How do you hold on to a greasy patch with positive charges around it? That was the problem posed by this site on mouse retinol-binding protein 1, where a helix and nearby loops offered leucine, isoleucine and phenylalanine alongside lysine and arginine.

Here was the target: MPVDFNGYWKMLSNENFEEYLRALDVNVALRKIANLLKPDKEIVQDGDHMIIRTLSTFRNYIMDFQVGKEFEEDLTGIDDRKCMTTVSWDGDKLQCVQKGEKEGRGWTQWIEGDELHLEMRAEGVICKQVFKKVH

And here was the starting design, a helical minibinder of 76 residues: MTRAEMHRYHLTIAERLLREGPPGDAAGWRRVIAVIRDPRKSEEDIVEAYARALPEAPDPEAALDRMARIIEEEEQ

A model of the two together, with the target as the first chain:
Amino acid sequence: MPVDFNGYWKMLSNENFEEYLRALDVNVALRKIANLLKPDKEIVQDGDHMIIRTLSTFRNYIMDFQVGKEFEEDLTGIDDRKCMTTVSWDGDKLQCVQKGEKEGRGWTQWIEGDELHLEMRAEGVICKQVFKKVH
Amino acid sequence: MTRAEMHRYHLTIAERLLREGPPGDAAGWRRVIAVIRDPRKSEEDIVEAYARALPEAPDPEAALDRMARIIEEEEQ
């Protein structure tokens, strides 16, 4: 296992998230609320089985998957779409492709020291989030 | 935008939600209004109040749609 994502992570920064949500056709009320929330991430990693919980006062979003195995991702509560999603290792980074209506949708996640870095992409828009490990 | 202007903006939105929305949403919006009326509260505090109130609405998706419409109207 080249990288260990296990832990509880608190958000440090969230760049361009409102424009990312706009690219996903998220309505203005939800965009304004989501843009100012600071969700936590809780990650449980057991080999290639990974559970990523995005936790906030408003809504929780949970991914539970096997790395390398395509699954149907239900994005209810985000943009209410379904995607055929695959998460793969690319060196020390997780690469995610979310195949569906939106072009180039996916994300990349990696670690720098005690920081979790997440780059989310859709329709040429890039959102960058950074989290700090607390446990 | 100044803190006072930010509070007035949110008060306009929340009071319209209370006035124009269904009675089942009213308790949640009154709690949001109470947060907005405290001048010590930040925009993050106000957004957290919305985040707590919305899931308690009888129909949270309808409440979000109503909020979006009101925001669009007020920002014209």

Every structure and outcome I describe was a model's prediction, untested by experiment. A script made each mutant from the best design so far, which I'll call the incumbent.

## L54P and L64A

The binder's Leu54, in helix 3, rested on target Phe58, and its Leu64, in helix 4, on target Ala29 and Leu30. I'd call L54P with L64A a heavy loser for predicted binding. No reliable pose emerged. Proline may have disrupted the helix, and alanine may have left a gap.

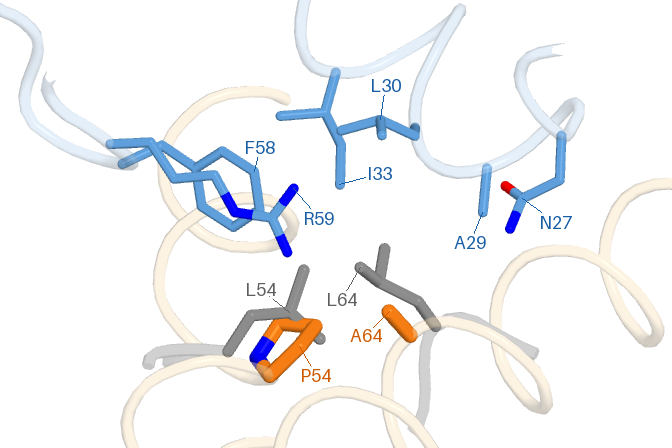
L54P and L64A overlaid on the earlier pose, with old side chains gray, new ones orange, and target Asn27, Ala29, Leu30, Ile33, Phe58 and Arg59 blue. Each close-up shows one of several predicted models, with close polar atoms joined by dashes; the text goes by what most predictions agree on, which may be fewer bonds.

## L54I and P55Y

The binder's Leu54 and Pro55 both touched target Phe58. The model said L54I with P55Y greatly weakened the interface. It couldn't place the binder with confidence, so I can't say which change was responsible.

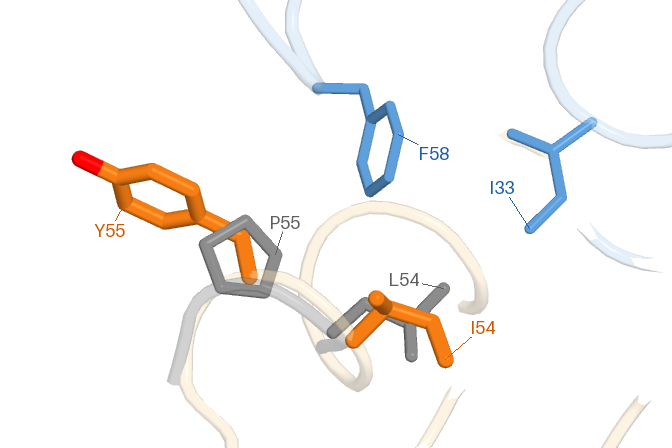
L54I and P55Y overlaid on the earlier pose, beside target Ile33 and Phe58.

## H10F and A51F

The binder's His10, in helix 1, had no consistent partner, while its Ala51 met target Thr57 and Phe58. Relative to the incumbent, H10F with A51F made the predicted interaction stronger, and both were carried forward.

Phe10 now covered target Lys32 and Leu36, and Phe51 reached target Leu30, Ile33 and Phe58. The binder's Met6, Leu64 and Met67 gained contacts too, while its Glu43, Glu44 and Glu48 lost their respective links to target Leu36, Lys38 and Thr57. Added nonpolar burial probably outweighed those losses, though neither ring can take sole credit.

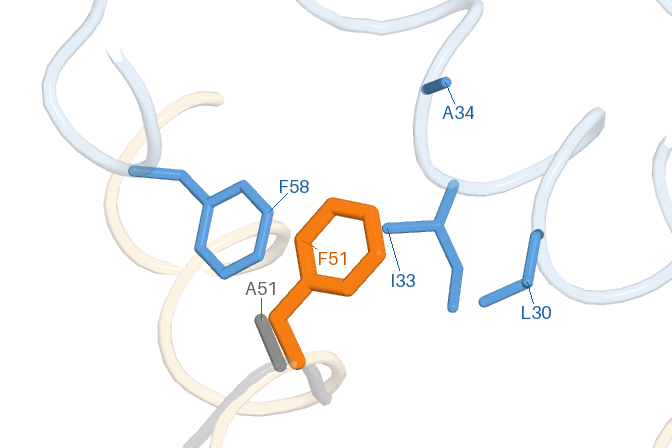
A51F among target Leu30, Ile33, Ala34 and Phe58, with the old binder overlaid on the new pose.

## P55E

In this new incumbent, Pro55 in helix 3 no longer made steady contact with the target. I'd call P55E a winner for predicted binding, and this mutant became the incumbent. Glu55 formed a salt bridge with target Arg59, and binder Glu44 gained a hydrogen bond to target Thr57. Charge pairing may have helped, as may removing a proline from a helix.

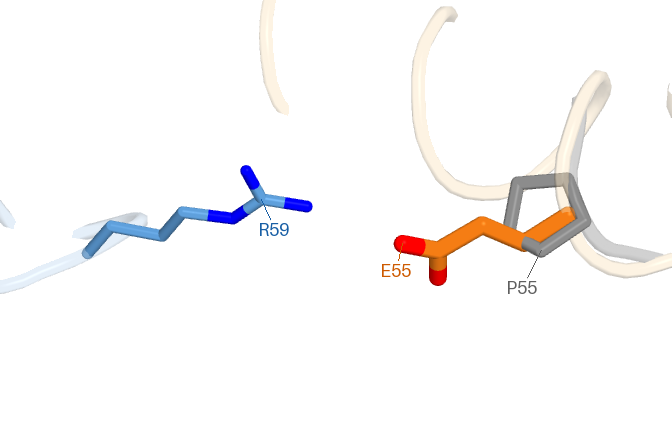
P55E beside target Arg59.

## E43D and A68L

The binder's Glu43 now paired with target Lys38, and its Ala68 grazed target Asn27, Val28 and Ala29. The model said E43D with A68L severely weakened the interface. There was no trustworthy pose to inspect, but I suspect leucine was too bulky for that close approach.

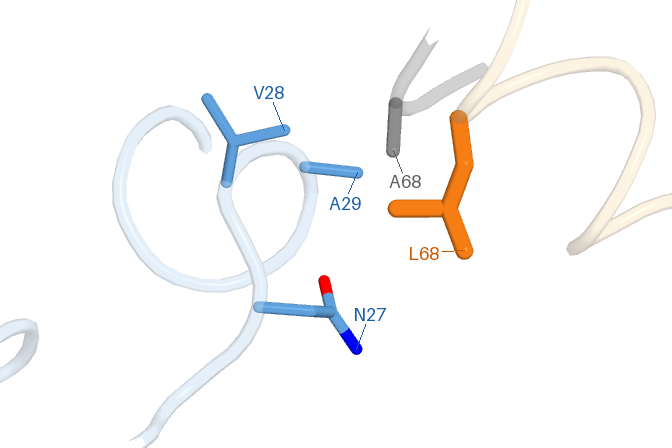
A68L beside target Asn27, Val28 and Ala29.

## F10V and A68M

The binder's Phe10 lay against target Lys32 and Leu36, and its Ala68 skimmed target Asn27 through Ala29. Relative to the incumbent, F10V with A68M made the predicted interaction far weaker. The binder found no convincing placement. Losing the ring, crowding position 68, or both could explain that.

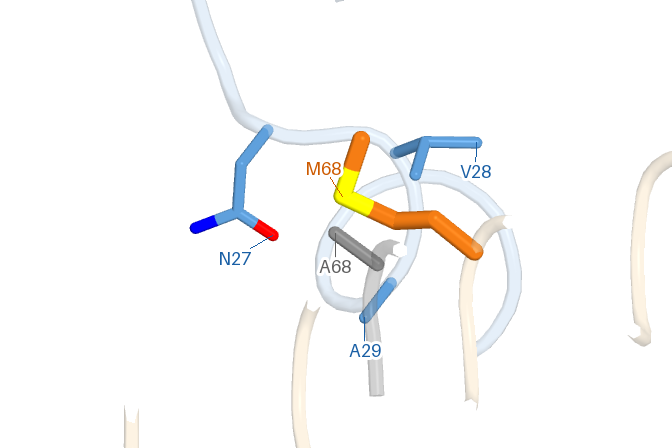
A68M beside target Asn27, Val28 and Ala29.

## F51V and E75Q

The binder's Phe51 nestled among target Leu30, Ile33 and Phe58, and its Glu75, in helix 4, formed a salt bridge with target Lys32. I'd call F51V with E75Q a big loser for predicted binding. The pose became uncertain, perhaps because the binder gave up nonpolar bulk and a complementary charge at once.

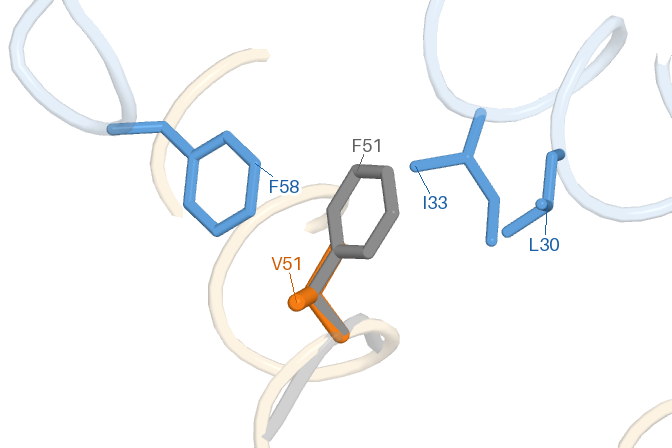
F51V overlaid on the earlier pose, beside target Leu30, Ile33 and Phe58.

## E44F and E72D

The binder's Glu44 leaned on target Thr57 and hydrogen-bonded to it, while its Glu72 brushed target Val28. The model said E44F with E72D weakened the interface. Phe44 and Asp72 kept those neighbours, but the ring couldn't supply the hydrogen bond, which may account for some of the loss.

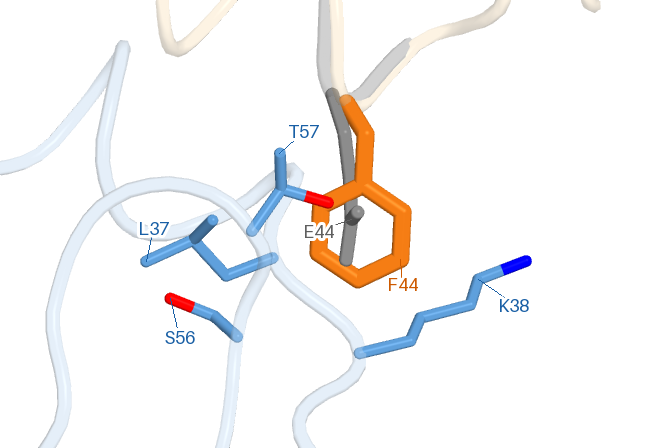
E44F beside target Leu37, Lys38, Ser56 and Thr57.

## E75D

E75D shortened the binder's acidic partner for target Lys32. Relative to the incumbent, it made the predicted interaction neither appreciably stronger nor weaker, so glutamate stayed. Asp75 kept the salt bridge, suggesting that either length would serve. The bridge from binder Glu55 to target Arg59 disappeared without evident cost.

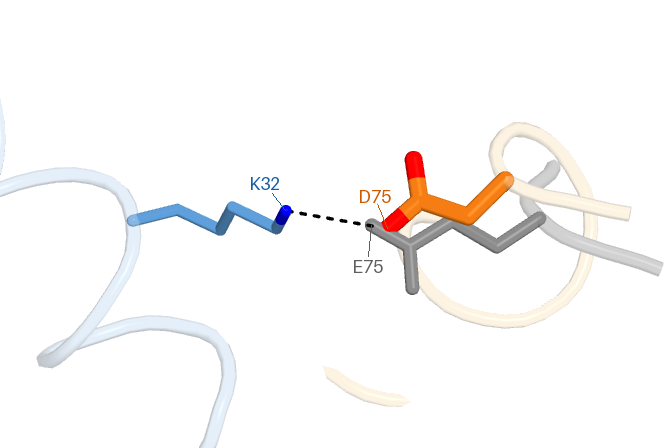
E75D beside target Lys32.

## E43A

E43A removed the binder's acid opposite target Lys38. I'd call it roughly neutral for predicted binding, and it wasn't kept. Ala43 only just reached target Leu36, and binder Ile71 lost contact with target Val28. Apparently this particular salt bridge contributed little.

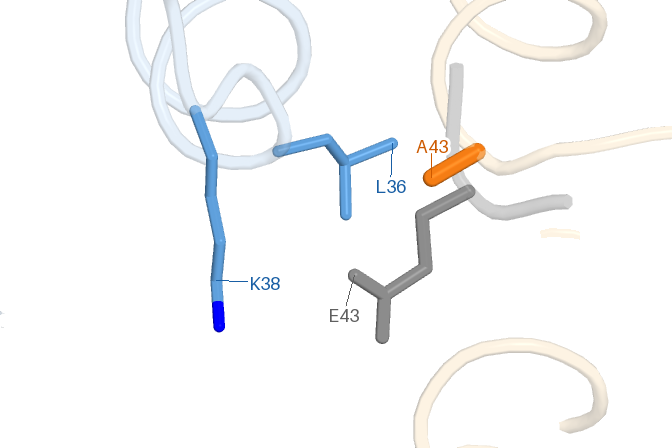
E43A beside target Leu36 and Lys38.

## E75R

E75R reversed the charge of the binder residue paired with target Lys32. The model said this sharply weakened the interface. Arg75 had no consistent partner, and the binder adopted a different pose. Since aspartate had been tolerated, the likely cause was trading attraction to the lysine for repulsion.

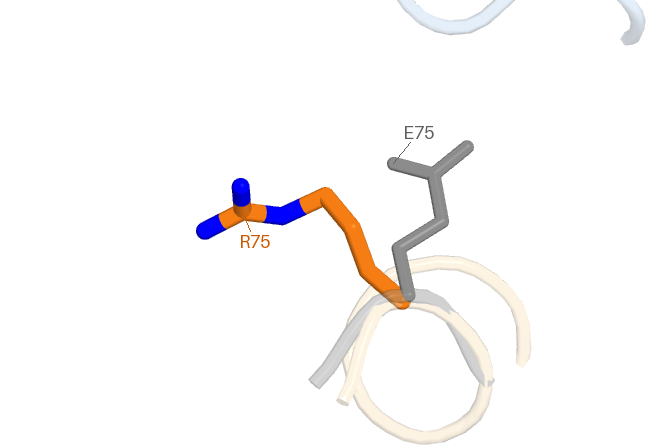
E75R with the old binder overlaid on the new pose and no target residue near enough to draw.

## L64S

The binder's Leu64 sat against target Asn27 and Leu30. Relative to the incumbent, L64S made the predicted interaction weaker. Ser64 hydrogen-bonded to target Asn27 but no longer covered Leu30. A hydrogen bond must compete with water, and this one probably couldn't repay the lost nonpolar contact.

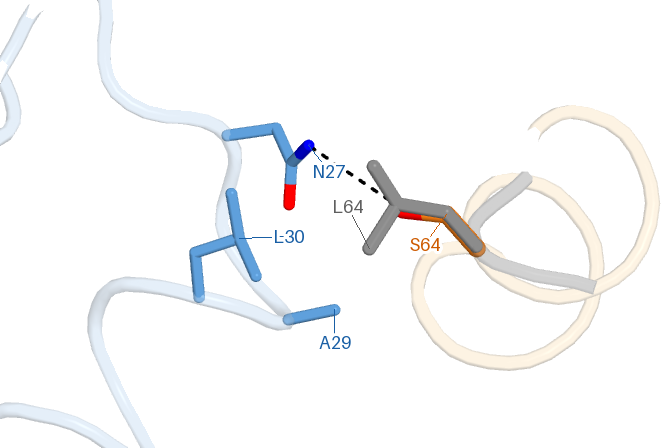
L64S beside target Asn27, Ala29 and Leu30.

## Y9Q and E43Y

The binder's Tyr9, in helix 1, lightly touched target Lys32, and its Glu43 paired with target Lys38. I'd call Y9Q with E43Y a loser for predicted binding. Gln9 made no lasting contact, and Tyr43 merely grazed target Leu36. Because alanine had been tolerated at 43, I suspect the added bulk there or the loss of Tyr9 more than the missing charge.

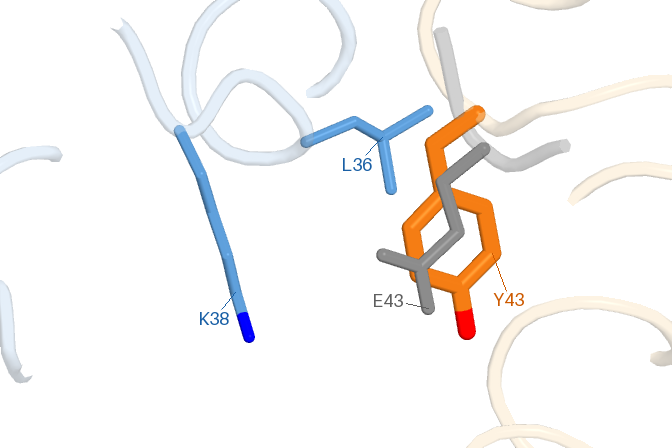
E43Y beside target Leu36 and Lys38.

## F10E and Y50V

The binder's Phe10 covered target Lys32 and Leu36, and its Tyr50, in helix 3, met target Ile33. The model said F10E with Y50V greatly weakened the interface. Val50 still met Ile33, but Glu10 scarcely reached Leu36. Binder Glu72 settled against target Val28, while binder Glu55 lost its salt bridge. Losing both rings probably left the target helix poorly covered.

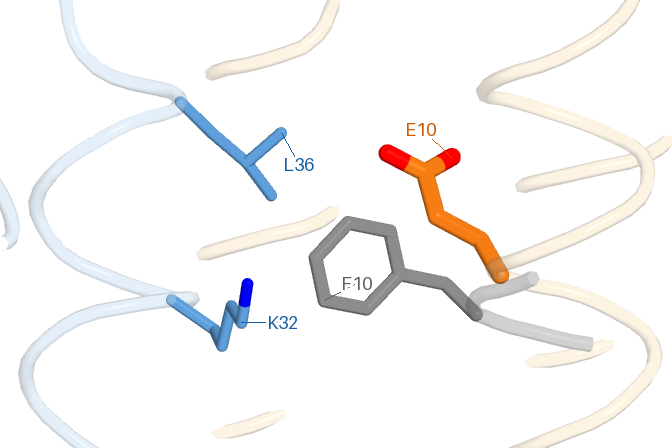
F10E beside target Lys32 and Leu36.

## F10Q and L54M

This mutant replaced the binder's Phe10, on target Lys32 and Leu36, and its Leu54, now just brushing target Leu30 and Ile33. Relative to the incumbent, F10Q with L54M made the predicted interaction weaker.

Met54 behaved much as leucine had, while Gln10 held Leu36 but lost Lys32. Binder Glu43 and Glu44 picked up target Leu36 and Ser56 respectively, and binder Glu55 again lost its bridge. The missing ring is my likeliest explanation, though that change wasn't isolated.

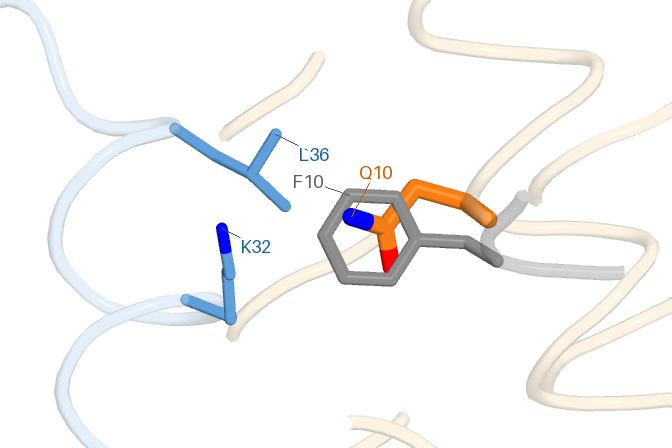
F10Q beside target Lys32 and Leu36.

## E44Q and A68L

The binder's Glu44 hydrogen-bonded to target Thr57, and its Ala68 lay just within reach of target Asn27 through Ala29. I'd call E44Q with A68L a heavy loser for predicted binding. As with every mutant that enlarged position 68, no dependable pose emerged. That suggested crowding, although each carried a second change.

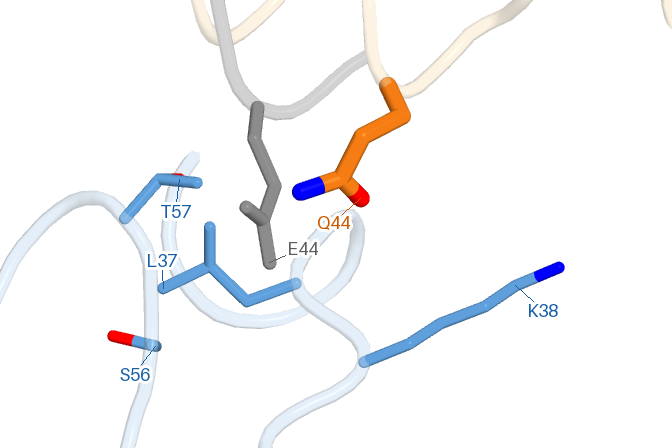
E44Q beside target Leu37, Lys38, Ser56 and Thr57.

## H7K and V47A

The binder's His7, in helix 1, had no regular target contact, while its Val47, in helix 3, pressed against target Ile33, Leu36 and Leu37. The model said H7K with V47A strengthened the interface, and both were kept.

Lys7 found no steady partner either, and Ala47 retained valine's neighbours. Binder Glu43 and Ile46 gained contact with target Leu36, and binder Phe51 with target Ala34, although binder Glu44 lost its hydrogen bond. The smaller side chain may have let helix 3 settle closer, but I can't exclude a contribution from Lys7.

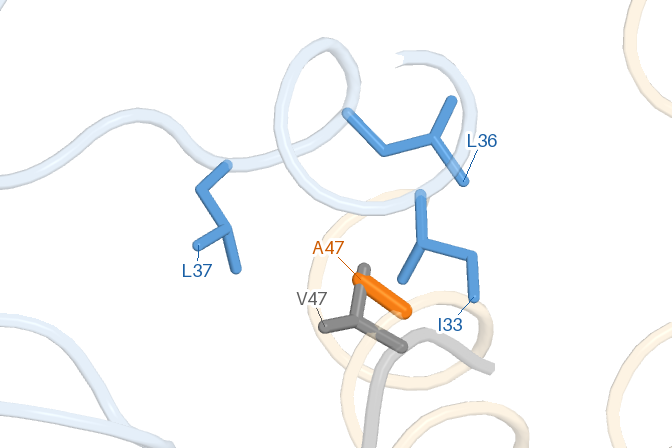
V47A beside target Ile33, Leu36 and Leu37.

## What the target wanted

That mutant was the best overall. It carried H7K, H10F, V47A, A51F and P55E, had a confidently modelled interface, and was predicted to bind far better than the starting design.

Its sequence was: MTRAEMKRYFLTIAERLLREGPPGDAAGWRRVIAVIRDPRKSEEDIAEAYFRALEEAPDPEAALDRMARIIEEEEQ

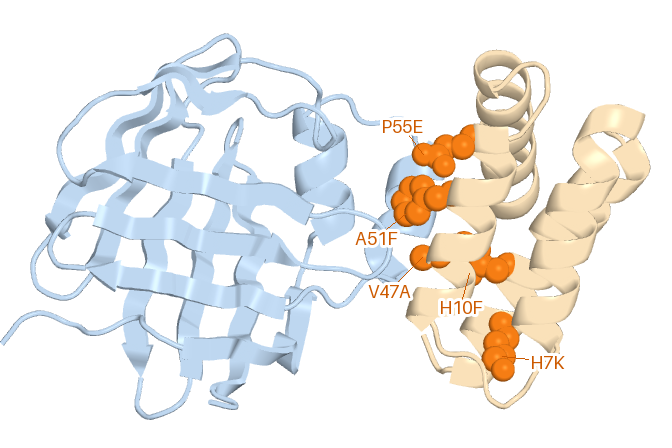
The final complex, with the target pale blue, the binder pale orange, and side chains that differ from the start as orange spheres.

So what should you take away? The predictions favored close nonpolar cover of the target's helix. On the binder, that meant aromatic rings at 10, over target Lys32 and Leu36, and at 51, among target Leu30, Ile33, Ala34 and Phe58. It also meant leucine at 64, with supporting contacts from binder Met6, Tyr9, Ile46, Tyr50, Met67 and Ile71. Small side chains appeared to suit 47 and 68, though that evidence, like the evidence for the rings, came from paired changes.

Among the charges, the predictions most clearly favored an acid of either length at binder position 75, facing target Lys32. The acid at 43 was dispensable. Glutamate beat proline at 55, but its salt bridge wasn't among the final contacts, so its benefit may have lain elsewhere. On these predictions, I'd avoid shrinking the rings, enlarging position 68, putting a small polar residue at 64, or placing a positive charge at 75.